# Interface mutations in a nanobody modelled against a PTS EIIB domain

An arginine stands out from the start of a strand in the target site, directly after a cysteine-isoleucine-threonine loop and close to a second arginine. The target is a PTS EIIB type-1 domain-containing protein from Ligilactobacillus salivarius, and the binder is a 121-residue nanobody.

Target sequence: MGKYTNLAKDIVTNVGGKENIISLKHCITRLRFKLKDESIANDDILNNMDGVVTVMKAGGQYQVVIGNHVTQVFDEVNQVLVTNGRNPPYFSEGI

Starting nanobody: QVQLQESGGGVVGPGGSLRLACAFSGRIDSDYLMAWFRQTPGEERDFVAAIALSNGKTSYGDFVEGRFTITRDNAKNTVNLQMNFLKPEDTADYYCAADDLRDLGPDFPYWGQGTQVTVSS

Backbone model:
């Protein structure tokens, strides 16, 4: 069980669930989701989570800003998404 | 264009305190994430702290261990790093950086020149 498992589960829920996630990558501080429908994400809930600095929608990305622990949170999100034998989400090397 | 200028570095004994400031100008608005990084020679930059200008929420590196506090001062257009209980391991060049969260390019395209912090007896 990872330190960020509950945060990762809450992030997945509040971006609209696995079915709403097209892909996920991360950078130095940000998770960068591509969502099917950004309007079903819960901006206010995400903005108020412990472990989330802020959210930002820009350029077709729904960004969840984590800060230092972004890589660990990213790994936990992927684990949540592969639970029950489901395929992992797409990701690519960061810039 | 964005300009960042650090100040407040210096030499201090173990257990001492320093307050770093980053003055920023140009097109920085509420959609920016402001951060401090540090670097020792031959190593990659380490994340120290960040603050979102939109809501004032923060994130800290693990080595901070509650000793540093990042704050913003809207009236002065500064972001400050209060550093307490300094250890020799905190000796580094400290850099202010800015990231426009609307920009999908490389993270933190804007950096100051750095300010040296030295913790020694």
């Amino acid at each position: 069980m990872g330190k960020y498992t509950n945060l990762a589960k809450d992030i997945v829920t509040n971006v609209g669930g696995k079915e709403n996630i097209i892909s996920l990558k991360h950078c130095i501080t940000r998770l960068r989701f591509k969502l099917k429908d950004e309007s079903i994400a819960n901006d206010d809930i995400l903005n108020n989570m412990d472990g989330v600095v802020t959210v930002m929608k820009a350029g077709g990305q729904y960004q969840v800003v984590i800060g230092n622990h972004v890589t660990q949170v990213f790994d936990e999100v992927n684990q949540v998404l592969v639970t029950n034998g489901r395929n992992p989400p797409y990701f690519s090397e960061g810039i | 264009q964005v300009q960042l200028q650090e100040s407040g570095g210096g030499v201090v004994g173990p257990g001492g305190s320093l307050r770093l400031a980053c003055a920023f100008s140009g097109r920085i608005d509420s959609d920016y994430l402001m951060a401090w990084f540090r670097q020792t020679p031959g190593e990659e930059r380490d994340f120290v702290a960040a603050i979102a200008l939109s809501n004032g929420k923060t994130s800290y590196g693990d080595f901070v261990e509650g000793r540093f506090t990042i704050t913003r001062d809207n009236a002065k257009n500064t972001v400050n790093l209060q550093m307490n209980f300094l250890k020799p391991e905190d000796t580094a060049d400290y850099y202010c950086a800015a990231d426009d969260l609307r920009d999908l390019g490389p993270d933190f395209p804007y950096w100051g020149q750095g300010t040296q912090v030295t913790v020694s007896s």

All structures and binding effects here come from computation, not measurement. Residues are numbered sequentially along each chain, without an antibody numbering scheme.

Initially, the binder's CDR3 loop covers the two target arginines, Arg30 and Arg32, while CDR2 lies along target Val53 and Thr54. Each variant mutates the working design, meaning the best nanobody so far, and its mutations are dropped unless stated otherwise.

## 1. Position 33

The variant has valine in place of Leu33, a CDR1 residue resting on target Thr29 and Val65. Predicted affinity is compromised. Valine only grazes Val65, which suggests it is too short to fill the space.

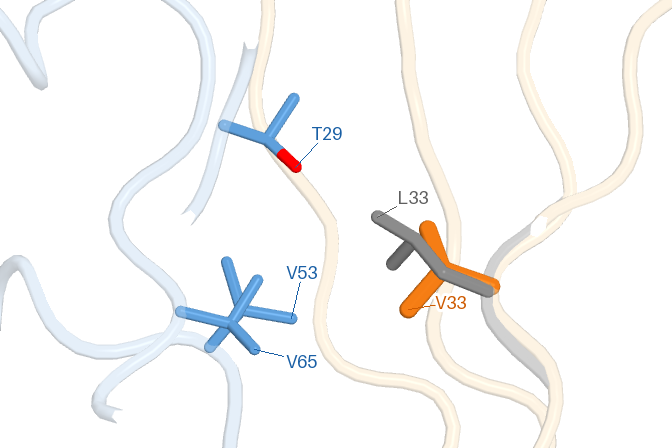
Valine (orange, new) in place of Leu33 (gray, old), with target Thr29, Val53 and Val65 (blue). Dashes in these pictures mark polar contacts in a single prediction; some don't hold up in repeat predictions, and the text doesn't count them.

## 2. Position 105

Tyrosine goes in place of Gly105, whose backbone hydrogen-bonds to target Arg32. With this swap, the nanobody ends up a stronger predicted binder, and the mutation is carried forward. The backbone bond disappears, but the ring lies against target Ile95. Either added packing or a less flexible CDR3 could account for the gain.

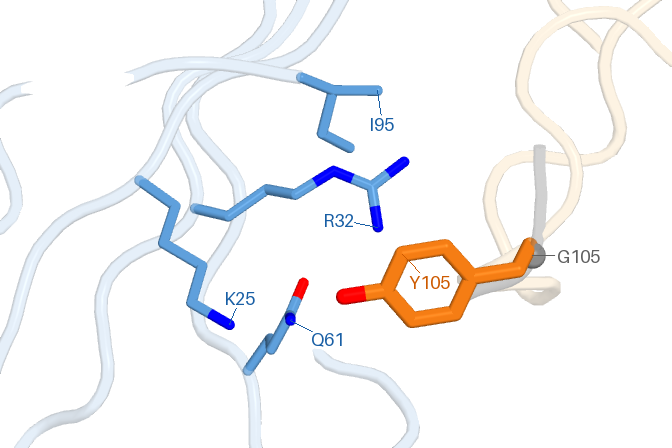
Tyrosine in place of Gly105, with target Lys25, Arg32, Gln61 and Ile95.

## 3. Positions 57 and 59

Arginine stands in place of both Lys57 and Ser59 in CDR2. The lysine hydrogen-bonds to the target backbone at Asn47, Met49 and Val52, and the serine does so at Asn68. In predicted binding, this is a large step backward.

Arg57 keeps the lysine's bonds, while Arg59 contacts target Val53 and bonds to the Ile66 backbone instead of Asn68. Crowding at position 59 is plausible, although neither mutation is isolated.

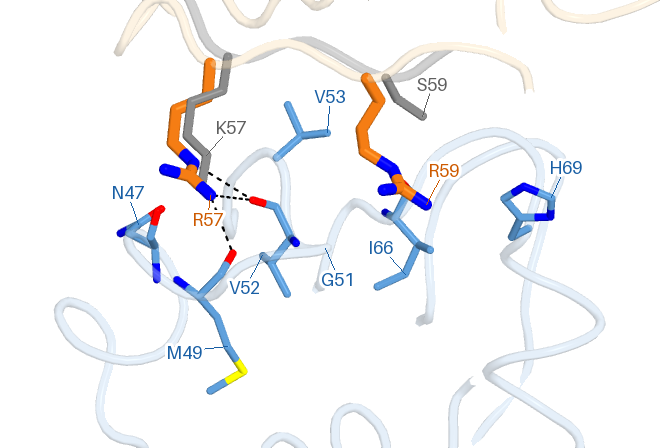
Arginines in place of Lys57 and Ser59, with target Asn47, Met49, Val52, Val53 and Ile66.

## 4. Positions 102, 103 and 107

Serines go in place of Arg102 and Asp103, and leucine in place of Asp107. Arg102 skims target Met56 and Ala58, and the Asp103 backbone bonds to target Arg30. Asp107 pairs with Arg30, contacts target Cys27 and Ile28, and bonds to the Ile28 backbone. The predicted outcome is a large loss of affinity.

The serines preserve the earlier contacts, but Leu107 retains only Cys27. Its lost polar interactions are a likely contributor.

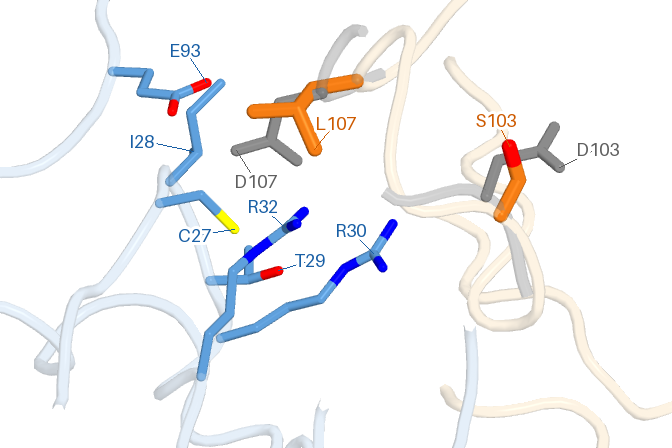
Leucine in place of Asp107 and serine in place of Asp103, with target Cys27, Ile28 and Arg30.

## 5. Positions 52, 104 and 106

This variant has serine in place of Ala52, isoleucine in place of Leu104 and aspartate in place of Pro106. Ala52 contacts target Thr54, Leu104 meets target Arg32, Gly59 and Gln61, and Pro106 has no lasting partner. Together, the changes increase predicted affinity, and all three join the working design.

Ser52 makes only light contact. Ile104 adds packing against target Ala58 and a backbone bond to Gln61, while the Asp106 backbone bonds to both target arginines. A better-seated CDR3 may explain the shared gain.

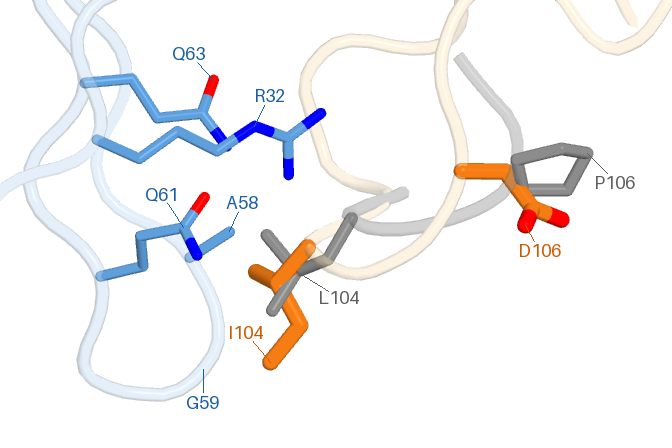
Isoleucine in place of Leu104 and aspartate in place of Pro106, with target Arg32, Ala58 and Gln61.

## 6. Positions 54, 59 and 104

Glycine goes in place of Ser54, threonine in place of Ser59 and leucine in place of Ile104. Ser54 brushes target Thr54, Ser59 bonds to target Asn68, and the Ile104 backbone bonds to target Arg32 and Gln61. These substitutions reduce predicted affinity.

Gly54 has no persistent contact, Thr59 shifts its bond to target Ile66, and Leu104 loses the Gln61 bond. Either altered hydrogen bond could matter.

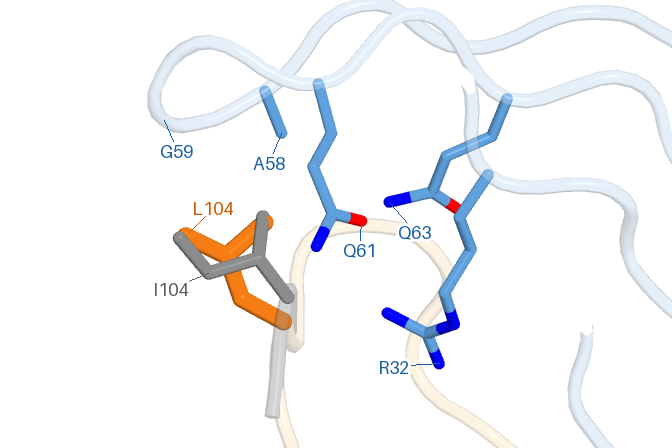
Leucine in place of Ile104, with target Arg32, Ala58, Gly59 and Gln61.

## 7. Positions 32, 99 and 104

The mutations are tryptophan in place of Tyr32, leucine in place of Asp99 and proline in place of Ile104. Tyr32 has no regular partner, Asp99 forms a salt bridge with target Arg30, and Ile104 bonds to target Arg32 and Gln61. Predicted affinity is severely compromised.

No reliable complex emerges. Leucine cannot form the salt bridge and proline constrains the backbone, so both are plausible causes.

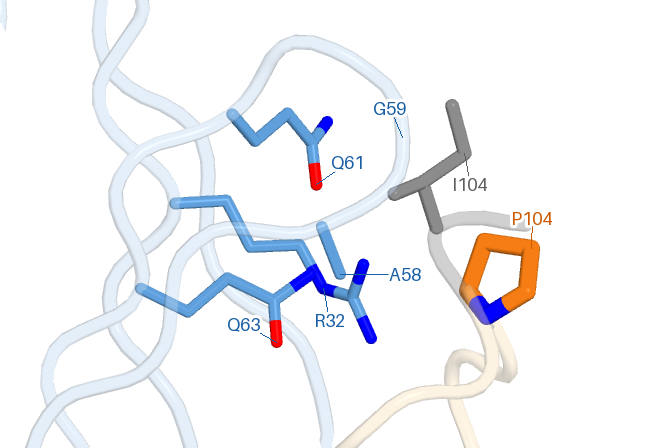
Proline in place of Ile104, with target Arg32, Ala58 and Gln61.

## 8. Positions 33, 103 and 107

Valine stands in place of Leu33, alanine in place of Asp103 and proline in place of Asp107. On the target, the original residues respectively meet Thr29, both arginines, and Cys27 with Ile28. With these swaps, the nanobody ends up a far weaker predicted binder.

Its placement is uncertain. Valine is already unfavorable alone, and removing two negative charges near the arginines may compound the effect.

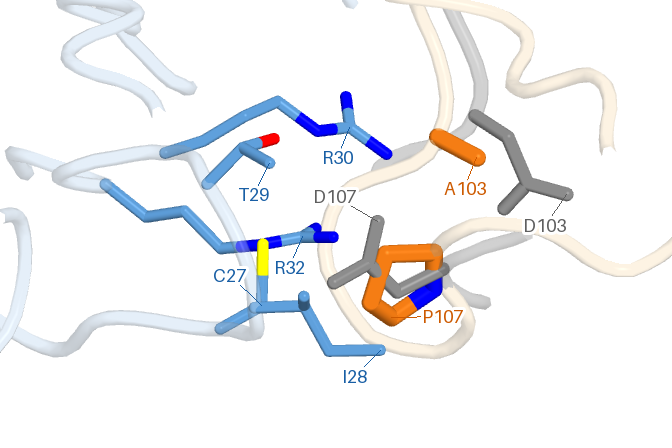
Proline in place of Asp107 and alanine in place of Asp103, overlaid on the earlier pose, with target Ile28, Arg30 and Arg32.

## 9. Position 101

Isoleucine goes in place of Leu101, which nestles against target Arg30, Met56 and Val65 and bonds through its backbone to Arg30 and Gln63. In predicted binding, this is a major step backward. The complex cannot be modelled with confidence, but branching closer to the backbone may disturb a closely fitted site.

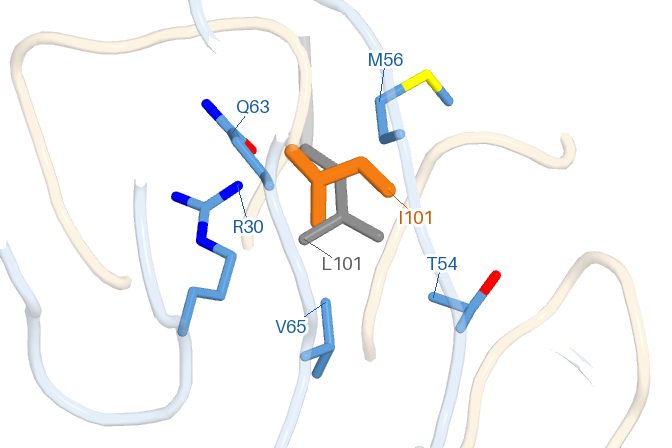
Isoleucine in place of Leu101, with target Arg30, Met56, Gln63 and Val65.

## 10. Positions 103 and 108

The variant has asparagine in place of Asp103 and tyrosine in place of Phe108. The Asp103 backbone bonds to both target arginines, and Phe108 covers target Ile28 and Thr29. The predicted outcome is a large loss of affinity.

Asn103 loses the Arg32 bond, whereas Tyr108 keeps its packing and gains a hydrogen bond to Thr29. The missing charge, or the cost of burying a hydroxyl, may outweigh that addition.

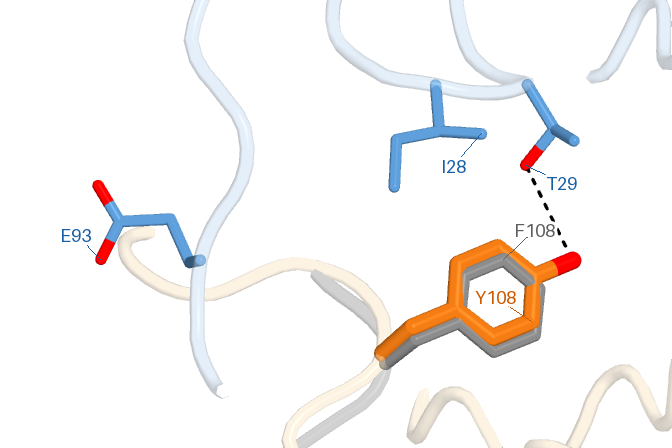
Tyrosine in place of Phe108, with target Ile28, Thr29 and Glu93.

## 11. Positions 54 and 109

Lysine goes in place of Ser54, which grazes target Thr54, and alanine in place of Pro109, which has no stable target contact. The changes increase predicted affinity, and both are carried forward. Neither new residue consistently touches the target, so the contacts do not explain the gain.

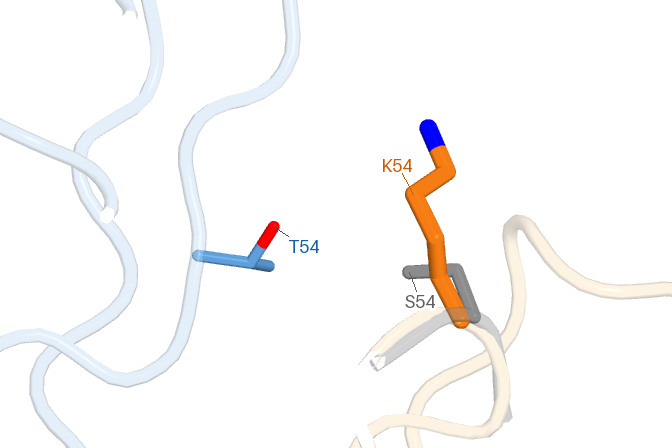
Lysine in place of Ser54, with target Thr54.

## 12. Positions 33 and 107

Tyrosine stands in place of Leu33, and serine in place of Asp107. Leu33 contacts target Thr29 and Val65, and Asp107 holds target Cys27 and Ile28. These substitutions sharply reduce predicted affinity.

Tyr33 additionally reaches target Val53 and Gly67, but Ser107 gives up both packing and hydrogen bonding with Ile28. Binder Lys57 also loses its bond to target Met49. A looser hold on the Ile28 loop may contribute, as may the tyrosine's bulk.

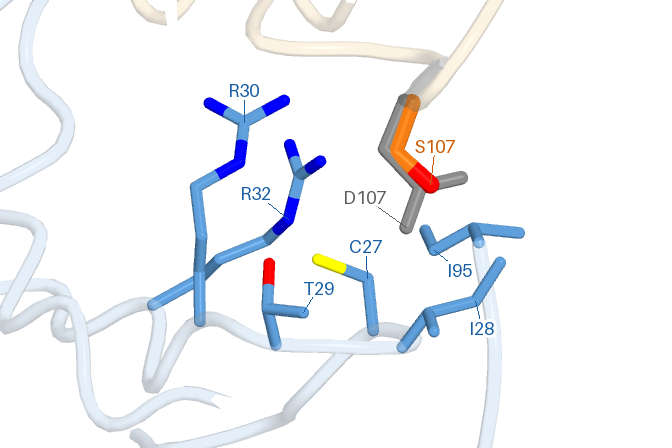
Serine in place of Asp107, with target Cys27, Ile28 and Arg30.

## 13. Positions 55, 59 and 99

The mutations are proline in place of Asn55, lysine in place of Ser59 and asparagine in place of Asp99. Asn55 and Ser59 bond to the target backbone at Val53 and Asn68 respectively, and Asp99 pairs with target Arg30. Predicted affinity is heavily compromised.

No dependable binding geometry is found. Each mutation replaces a polar partner of the target, and their effects cannot be separated.

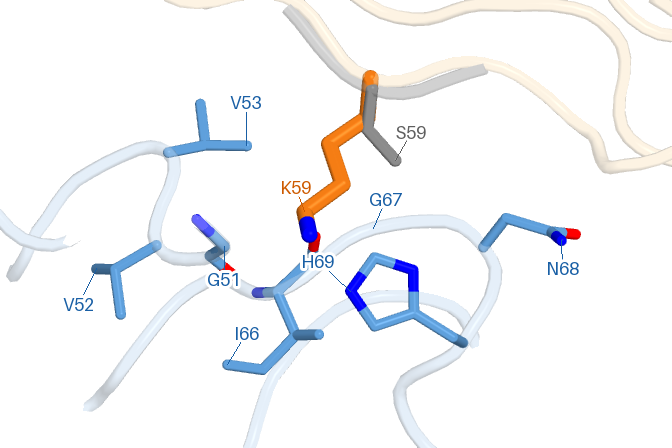
Lysine in place of Ser59, overlaid on the earlier pose, with target Val53, Ile66 and Asn68.

## 14. Position 108

Tryptophan goes in place of Phe108, which lies on target Ile28 and Thr29. With this swap, the nanobody ends up a weaker predicted binder. Trp108 keeps both contacts, but binder Leu33 loses its packing against target Thr29 and Val65. The larger ring may push that part of the interface apart.

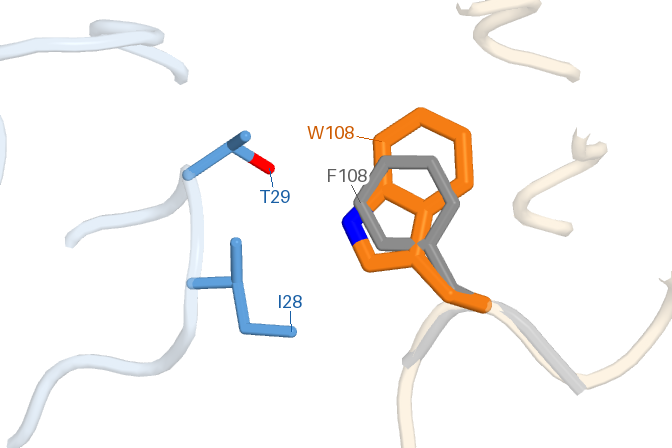
Tryptophan in place of Phe108, with target Ile28 and Thr29.

## 15. Position 102

The variant has tyrosine in place of Arg102, which now leans on target Met56. In predicted binding, it is a step backward from the working design. Tyr102 contacts both Met56 and target Ala58, so the contacts offer no clear reason for the decline.

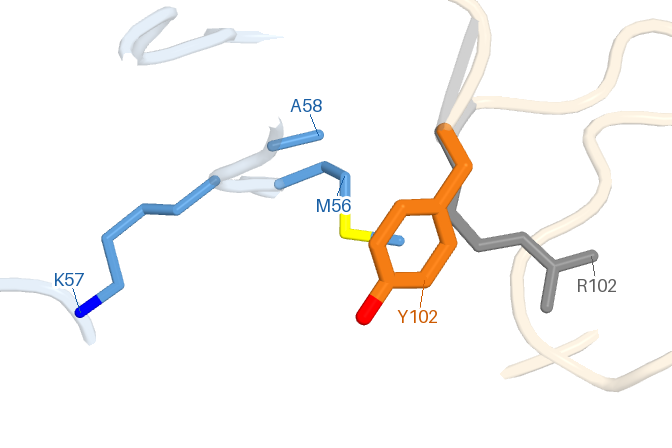
Tyrosine in place of Arg102, with target Met56, Lys57 and Ala58.

## 16. Position 31

Leucine stands in place of Asp31, a CDR1 residue touching target Met56. The predicted outcome is a large loss of affinity. Although leucine seems a natural partner for methionine, the variant has no trustworthy placement. Aspartate may support the loop's shape or charge balance, but its contact alone does not explain the result.

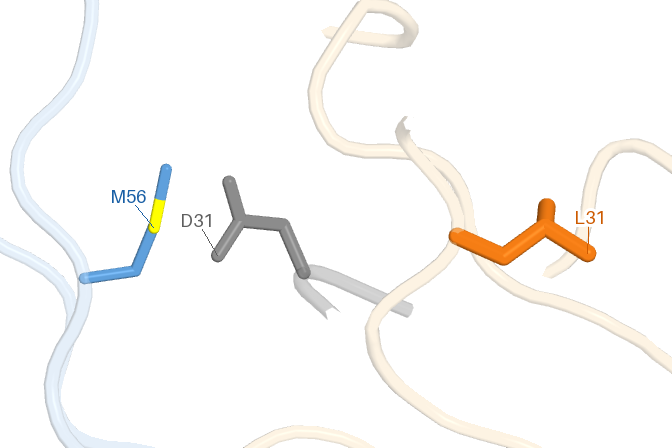
Leucine in place of Asp31, overlaid on the earlier pose, with target Met56.

## 17. Position 59

Tryptophan goes in place of Ser59, which bonds to the backbone of target Asn68. The change greatly decreases predicted affinity.

Trp59 trades that bond for packing against target Val53, Gly67 and Asn68. Binder Tyr60 gains a backbone bond to Asn68, but Leu33, Lys57 and Asp103 each lose a target interaction. Losses across all three CDRs suggest that the bulky ring shifts the whole nanobody.

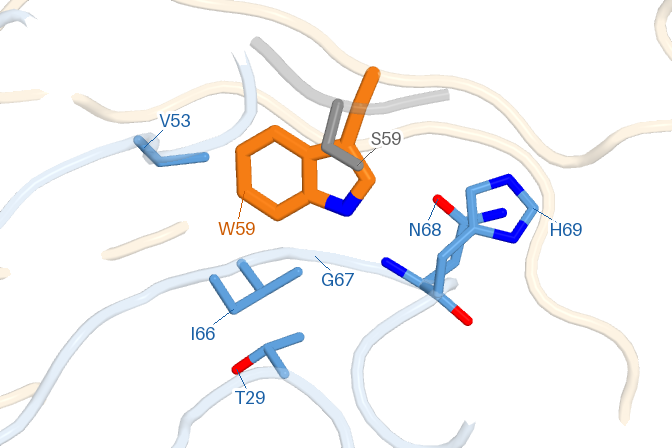
Tryptophan in place of Ser59, with target Val53, Gly67 and Asn68.

## 18. Positions 33 and 105

This variant has valine in place of Leu33 and aspartate in place of Tyr105. Leu33 rests on target Thr29 and Val65, while Tyr105 now only brushes target Arg32. The substitutions strongly reduce predicted affinity.

Val33 merely skims Val65, and Asp105 forms no salt bridge with Arg32. The loss is larger than for valine alone, which suggests that aspartate adds a penalty, although the working design differs between the two comparisons.

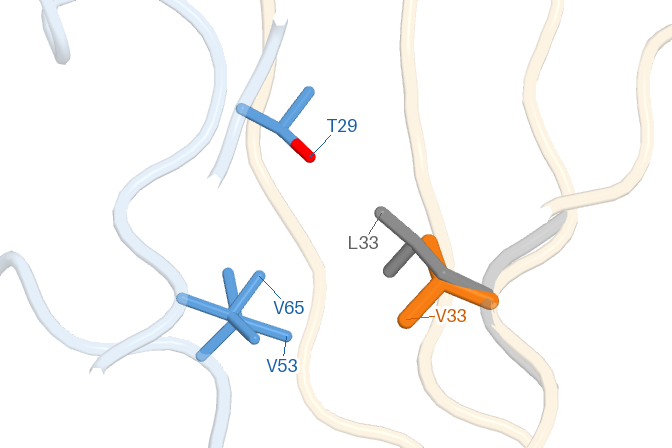
Valine in place of Leu33, with target Thr29, Val53 and Val65.

## 19. Position 104

Aspartate goes in place of Ile104, which sits against target Ala58 and Gln61 and bonds through its backbone to Arg32 and Gln61. Predicted affinity is severely compromised.

Asp104 keeps the Arg32 bond and touches target Gly59, but loses Ala58 and Gln61. Binder residues 101 to 103 also shed interactions, suggesting that nonpolar packing here helps seat the neighboring stretch of CDR3.

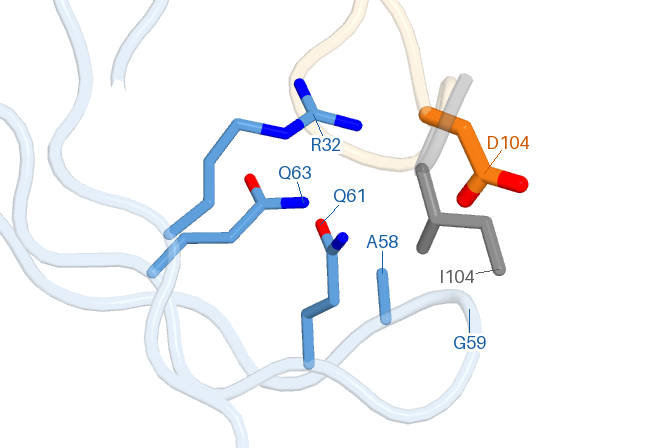
Aspartate in place of Ile104, with target Arg32, Ala58, Gly59 and Gln61.

## The final design and the target's preferences

Variant 11 is the best design overall, with a confidently modelled interface and far better predicted binding than the start. It carries serine in place of Ala52, lysine in place of Ser54, isoleucine in place of Leu104, tyrosine in place of Gly105, aspartate in place of Pro106 and alanine in place of Pro109.

Final sequence: QVQLQESGGGVVGPGGSLRLACAFSGRIDSDYLMAWFRQTPGEERDFVAAISLKNGKTSYGDFVEGRFTITRDNAKNTVNLQMNFLKPEDTADYYCAADDLRDIYDDFAYWGQGTQVTVSS

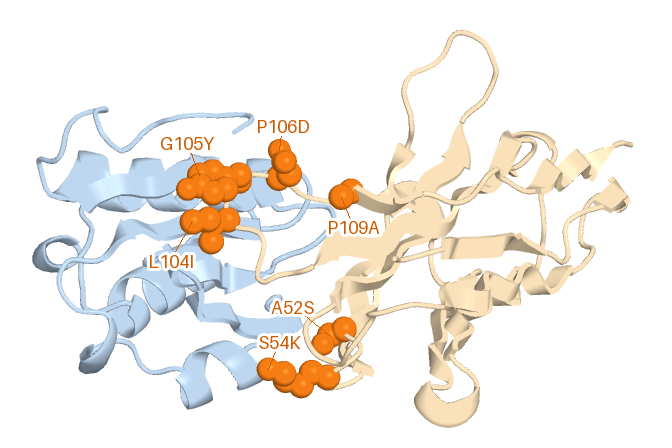
The final complex, with the target pale blue, the binder pale orange and side chains that differ from the start as orange spheres.

The predictions favor an acidic CDR3 fitted around target Arg30 and Arg32. Binder Asp99 supplies the salt bridge, the backbones of residues 101, 103, 104 and 106 supply hydrogen bonds, and Asp107 holds the target's Ile28 loop. Every variant lacking Asp99, Asp103 or Asp107 fares far worse, though always with other mutations present.

At the binder's packing positions, shape appears to matter as much as hydrophobicity. The predictions favor leucine at 33 and 101, isoleucine at 104 and phenylalanine at 108, along with tyrosine at 105, aspartate at 31 and arginine at 102. In CDR2, they favor keeping Asn55, Lys57 and a small Ser59, all bonded to the target backbone.

The computed results argue against shortening residue 33, moving the branch at 101, enlarging 59 or 108, and placing a negative charge at 104. Extra contacts at one position are a poor guide to predicted affinity, especially when established contacts elsewhere give way.